Mutating an antibody Fv against dihydroneopterin aldolase

The target was dihydroneopterin aldolase from unclassified Nitrosomonadales.

Target sequence: MSNYIFLHGLQIKTKIGVPDFEREHYQNLHIDIDIELKKHSPFDSDDIDETLDYAQIEKIIVTIGDNHSYKLLESLGEEIVSTIKRQFAIKAIELKIAKNKILPSTDFVGVILKR

Starting heavy chain (HC) and light chain (LC), each numbered sequentially: VH: EVQLQESGPSLVKPSQTLSLTCSVTGDSNKGSARSWIRKFPGNKLEYMGYIKSADDAEYHPSLKSRISITRDTSKNQYYLQLNSVTTEDTATYYCASIVDGVWGAGTTVTVSS VL: DIVLTQSPATLSVTPGDSVSLSCRASQSVGSLLHWYQQKSHESPRLLIKYASSLASGIPSRFSGSGSGTDFTLSINSVETEDFGMYFCQQDKYDPFTFGGGTKLEIK

Structures and binding changes were computed, not measured, and reflect how a model judged each variant's interface.

Round 1 combined HC Ser32His, HC Ile98Thr and LC Lys92Gln, and predicted binding was much weaker than for the starting design, which remained the reference. HC Ser32 had rested on target Phe88 and HC Ile98 on target Gln87, while LC Lys92 had hydrogen-bonded to target Tyr70. The variant could not be placed reliably, so its new contacts were unknown.

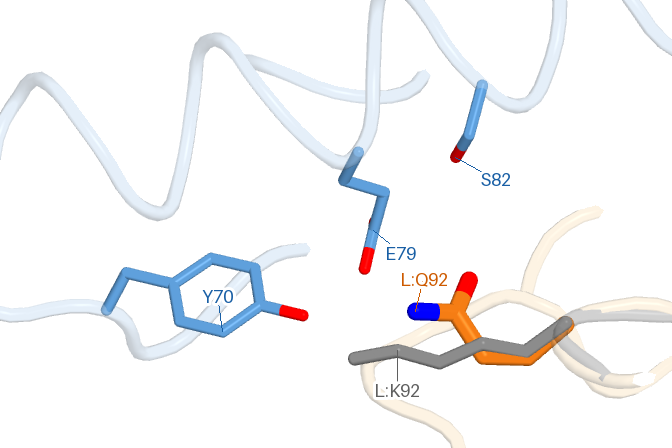
LC Lys92Gln, with the old side chain gray, the new one orange, and target Tyr70, Glu79 and Ser82 blue. Here and below, any dashes link polar atoms that lie close in one sampled model; the discussion ignores those that don't recur across predictions.

Round 2 tried HC Lys52Phe and HC Val99Asn, which weakened predicted binding sharply. The lysine had donated a hydrogen bond to the backbone of target Lys85, which phenylalanine's side chain cannot do. The valine had lain against target Gln56, Gln87 and Phe88, where a polar amide may fit poorly. No dependable pose emerged to check either idea.

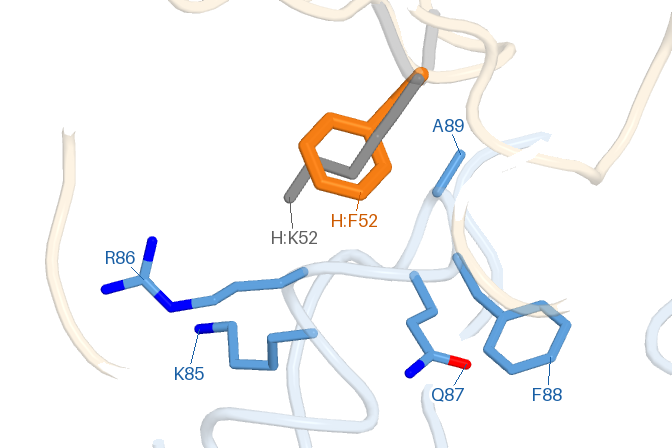
HC Lys52Phe beside target Lys85, Arg86, Gln87, Phe88 and Ala89.

In round 3, HC Gly31Leu, LC Tyr50Lys and LC Ser53Glu gave far weaker predicted binding, with no trustworthy pose. LC Tyr50 had covered target Thr63 and Ile64 and hydrogen-bonded to target Gln87. HC Gly31 had offered only a backbone bond and LC Ser53 only glancing contact, so losing the ring was a plausible cause, though not an isolated one.

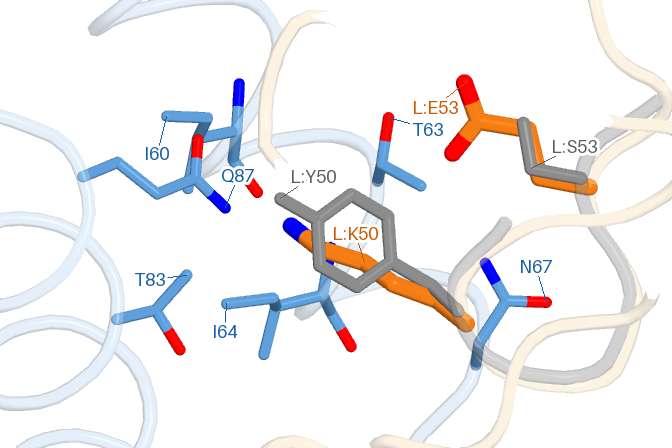
LC Tyr50Lys and LC Ser53Glu near target Thr63, Ile64, Asn67 and Gln87.

Round 4 paired HC Gly31Tyr with LC Leu32Ile, and predicted binding was stronger. The tyrosine kept glycine's backbone hydrogen bond to target Ala89 and added packing against target Leu37, Glu50, Thr51, Leu52 and Ala89. The isoleucine stayed on target Glu79 and traded target Thr83 for Ile64. Covering surface that glycine had left bare probably helped, although the mutations were not tested separately. Both entered the reference.

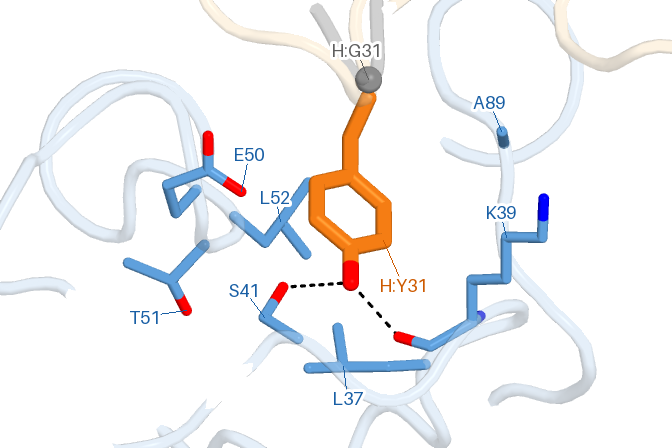
HC Gly31Tyr among target Leu37, Glu50, Thr51, Leu52 and Ala89.

HC Ser28Tyr and HC Ser32Thr, in round 5, left predicted binding about the same. Before and after, HC position 28 only grazed target Asp49, and HC position 32 only brushed target Gln87 and Phe88. The added bulk found nothing substantial to grip, and neither mutation was kept.

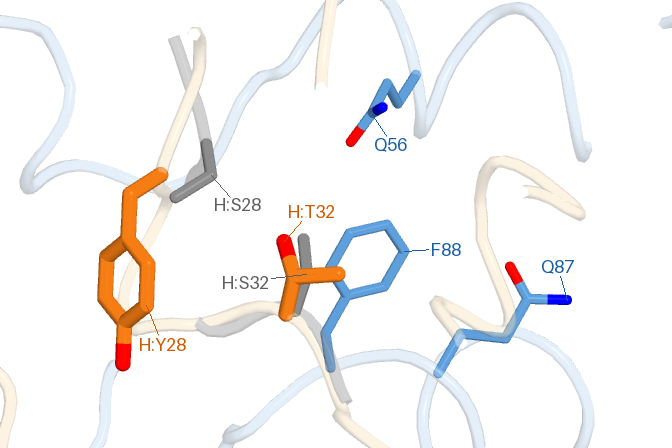
HC Ser32Thr and HC Ser28Tyr, with target Gln56, Gln87 and Phe88.

Round 6 introduced HC Ser32Phe and LC Ile32Trp, and predicted binding weakened. The phenylalanine reached target Ile60. The tryptophan gave up isoleucine's contacts with target Ile64 and Glu79, instead hydrogen-bonding to target Glu78 and leaning on Ser82 and Arg86. The Fv shifted, breaking the HC Lys30 salt bridge to target Glu50 and the HC Asn29 bond to target Thr51. The large rings may have won their contacts at the expense of the wider fit, and both were dropped.

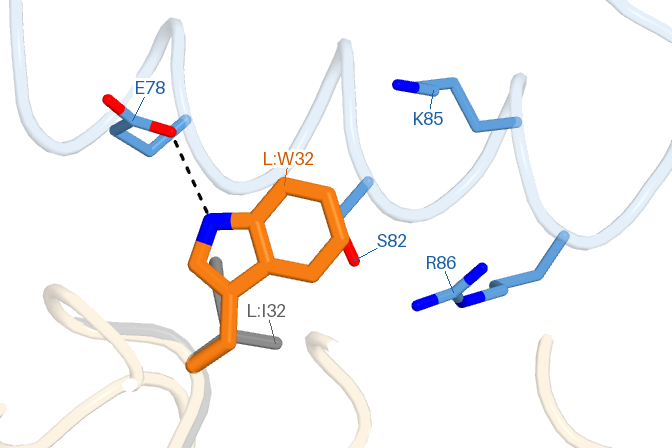
LC Ile32Trp with target Glu78, Ser82, Lys85 and Arg86.

With HC Val99Thr and LC Lys92Met in round 7, predicted binding was much weaker and the placement uncertain. Threonine resembles valine in shape but would bring a hydroxyl near target Phe88. Methionine resembles lysine in length but cannot supply its salt bridge to target Glu79 or its hydrogen bond to target Tyr70. Similar shape was apparently insufficient at one or both sites.

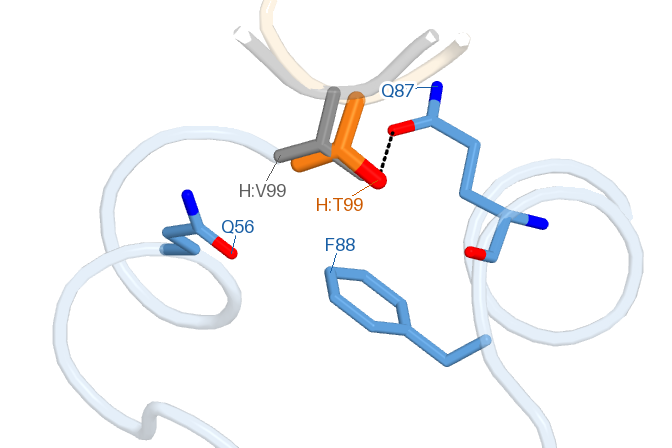
HC Val99Thr beside target Gln56, Gln87 and Phe88.

Round 8 tested HC Lys52Gln and HC Ser53Arg, and predicted binding fell steeply. The lysine had bonded to the backbone of target Lys85 and lain along target Phe88 and Ala89, and the serine had hydrogen-bonded to target Lys38. Glutamine may have been too short, or arginine repelled by that target lysine, but the model gave no reliable structure to decide.

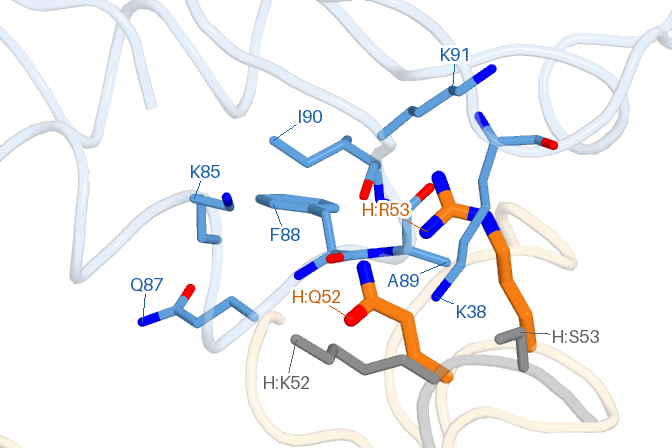
HC Lys52Gln and HC Ser53Arg near target Lys38, Lys85, Phe88 and Ala89.

Round 9 brought HC Tyr31Phe and HC Asp100Lys, with predicted binding essentially unchanged. Phenylalanine retained the packing on target Leu37, Glu50, Thr51 and Leu52, suggesting that the ring mattered more than the hydroxyl. HC position 100 lost its hydrogen bond to target Gln56, while HC Ser28 gained one to target Asp49. The round 4 design remained the reference.

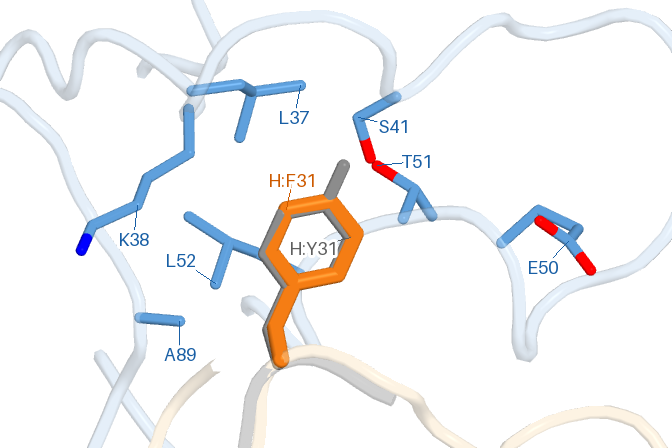
HC Tyr31Phe among target Leu37, Glu50, Thr51, Leu52 and Ala89.

In round 10, HC Ser32Val, HC Val99Leu and LC Ser52Ala strengthened predicted binding. HC Val32 settled against target Phe88, which serine had only skimmed, and HC Leu99 held target Gln56 and Phe88 while releasing Gln87. LC Ala52 gave up a hydrogen bond to target Asn67, and HC Asp100 lost its bond to target Gln56. More nonpolar cover around the target's phenylalanine may have outweighed those losses. All three mutations joined the reference.

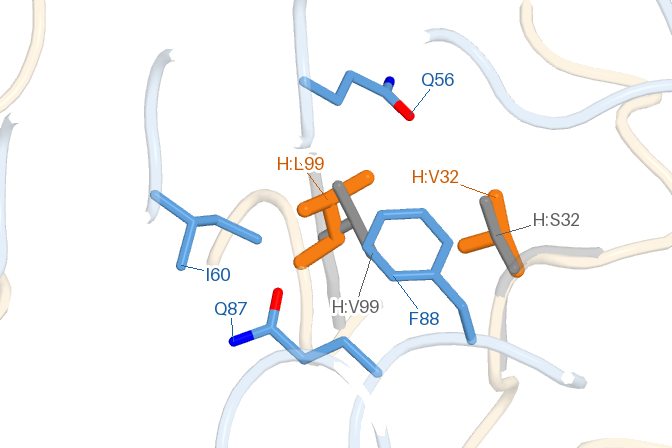
HC Val99Leu and HC Ser32Val with target Gln56, Ile60, Gln87 and Phe88.

Round 11 made HC Asn29Tyr and HC Tyr31Met, and predicted binding held level. Methionine kept target Glu50 and Ala89 but lost the ring's contacts with target Leu37, His40, Thr51 and Leu52. HC Tyr29 replaced asparagine's hydrogen bond to target Thr51 with packing across target Ile48, Thr51, Leu52 and Asp53. One ring may have compensated for the other. Neither mutation was carried forward.

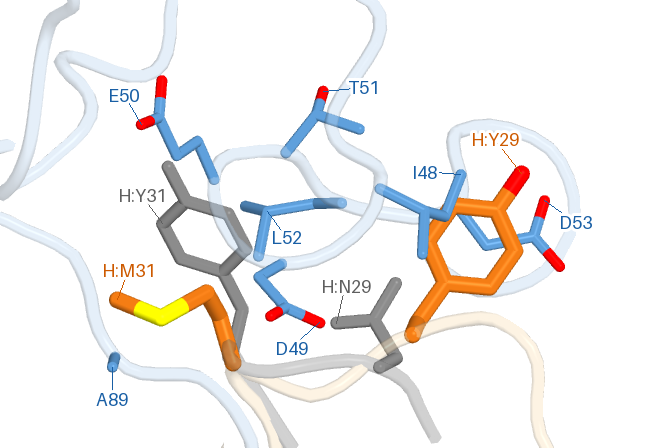
HC Tyr31Met and HC Asn29Tyr along target Ile48 through Asp53 and Ala89.

HC Tyr31Arg and LC Phe96Met followed in round 12, making predicted binding weaker. Methionine still lay on target Arg86, as phenylalanine had. Arginine, however, lost all of tyrosine's contacts, including the backbone bond to target Ala89, and merely grazed target Gln56. The pose moved, and HC Ser28 and Asn29 lost contacts with target Asp49. This pointed to the arginine as the likelier cause, and the reference stood.

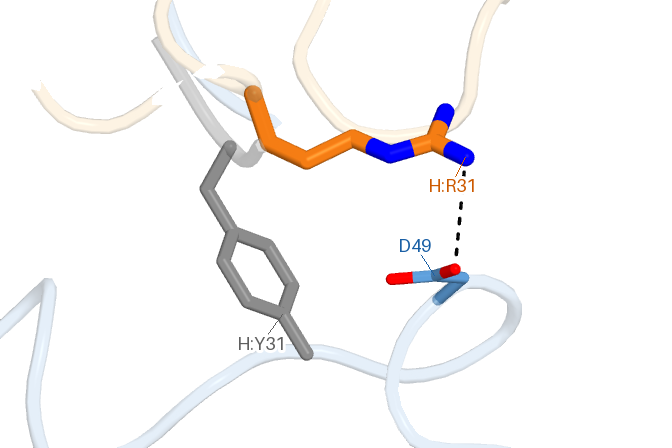
HC Tyr31Arg with target Asp49.

Round 13 combined HC Ser28Arg, HC Tyr31Ile and LC Gly30Leu, for much weaker predicted binding. Arginine lost serine's hydrogen bond to target Asp49. Isoleucine kept the backbone bond but packed only against target Leu52 and Ala89. The leucine reached target Tyr70 and Glu78, while neighboring LC Ser31 came off target Asn67. Reduced coverage and a disturbed LC loop could both have contributed.

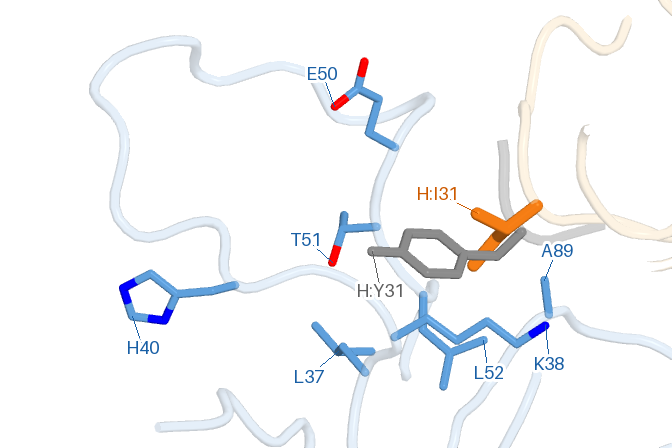
HC Tyr31Ile among target Leu37, His40, Glu50, Thr51, Leu52 and Ala89.

After LC Ser31Val and LC Ser53Thr in round 14, predicted binding was stronger. Valine kept the contact with target Asn67 and the backbone bond to target Glu79, losing only serine's side-chain bond to that glutamate. Threonine preserved a hydrogen bond to target Asn67 and added packing on target Thr63. Its extra methyl may have helped, but LC Tyr50 and Lys92 also lost contacts, so the gain was only partly explained. This variant became the reference.

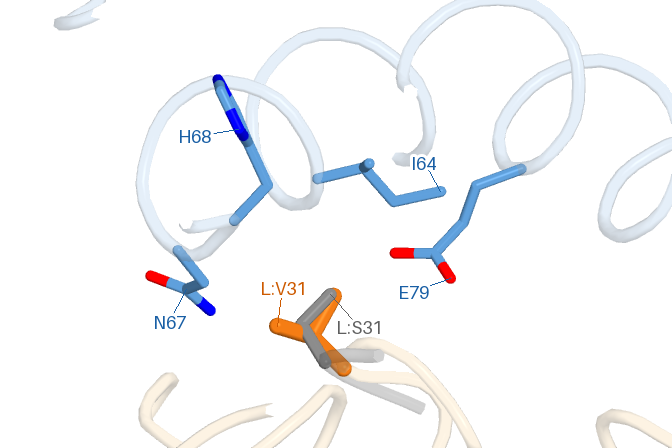
LC Ser31Val beside target Ile64, Asn67, His68 and Glu79.

Round 15 tried HC Lys30Arg, LC Thr53Arg and LC Asp91Val, and predicted binding was far weaker. HC Lys30 had formed a salt bridge with target Glu50, LC Thr53 had fitted against target Thr63 and Asn67, and the LC Asp91 backbone had bonded to target Arg86. Added bulk or altered charge might have disrupted these, but without a credible pose the cause stayed open.

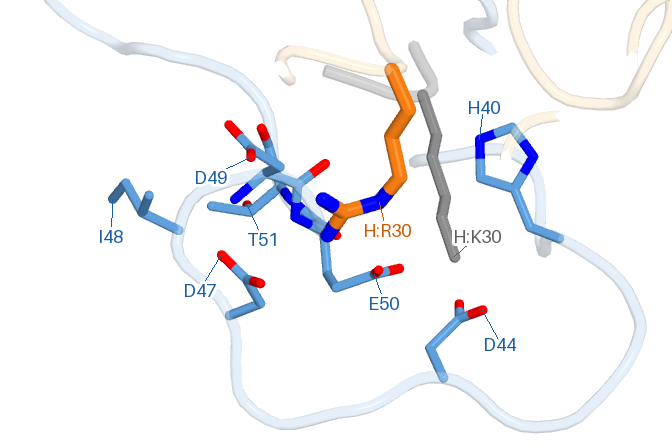
HC Lys30Arg near target His40, Asp47, Asp49 and Glu50.

The best design was the round 14 reference, with much stronger predicted binding than the start. It carried HC Gly31Tyr, Ser32Val and Val99Leu, and LC Ser31Val, Leu32Ile, Ser52Ala and Ser53Thr.

Final sequences: VH: EVQLQESGPSLVKPSQTLSLTCSVTGDSNKYVARSWIRKFPGNKLEYMGYIKSADDAEYHPSLKSRISITRDTSKNQYYLQLNSVTTEDTATYYCASILDGVWGAGTTVTVSS VL: DIVLTQSPATLSVTPGDSVSLSCRASQSVGVILHWYQQKSHESPRLLIKYAATLASGIPSRFSGSGSGTDFTLSINSVETEDFGMYFCQQDKYDPFTFGGGTKLEIK

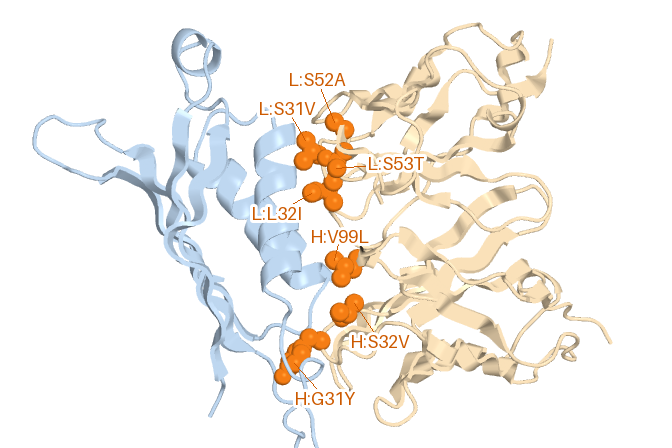
The final complex, with the target pale blue, the Fv pale orange and side chains that differ from the start as orange spheres.

Every round changed several residues, so the preferences at single positions were inferences. On the HC, the predictions favored an aromatic ring at 31, spanning target Leu37 and the Glu50 to Leu52 loop, and aliphatic side chains around target Phe88, namely valine at 32 and leucine at 99. Backbone bonds from HC 31 and 33 to target Ala89 and Gln87 framed that patch, alongside HC Lys52 and Ile98. On the LC, they favored compact residues at 31, 32, 52 and 53, with Tyr50 retained against target Thr63 and Gln87. Lysines at HC 30 and LC 92 supplied salt bridges to target Glu50 and Glu79.

The predictions disfavored combinations that replaced any of those three lysines or LC Tyr50, made HC 99 polar, put arginine or isoleucine at HC 31, or placed rings at position 32 or charges at position 53 of either chain.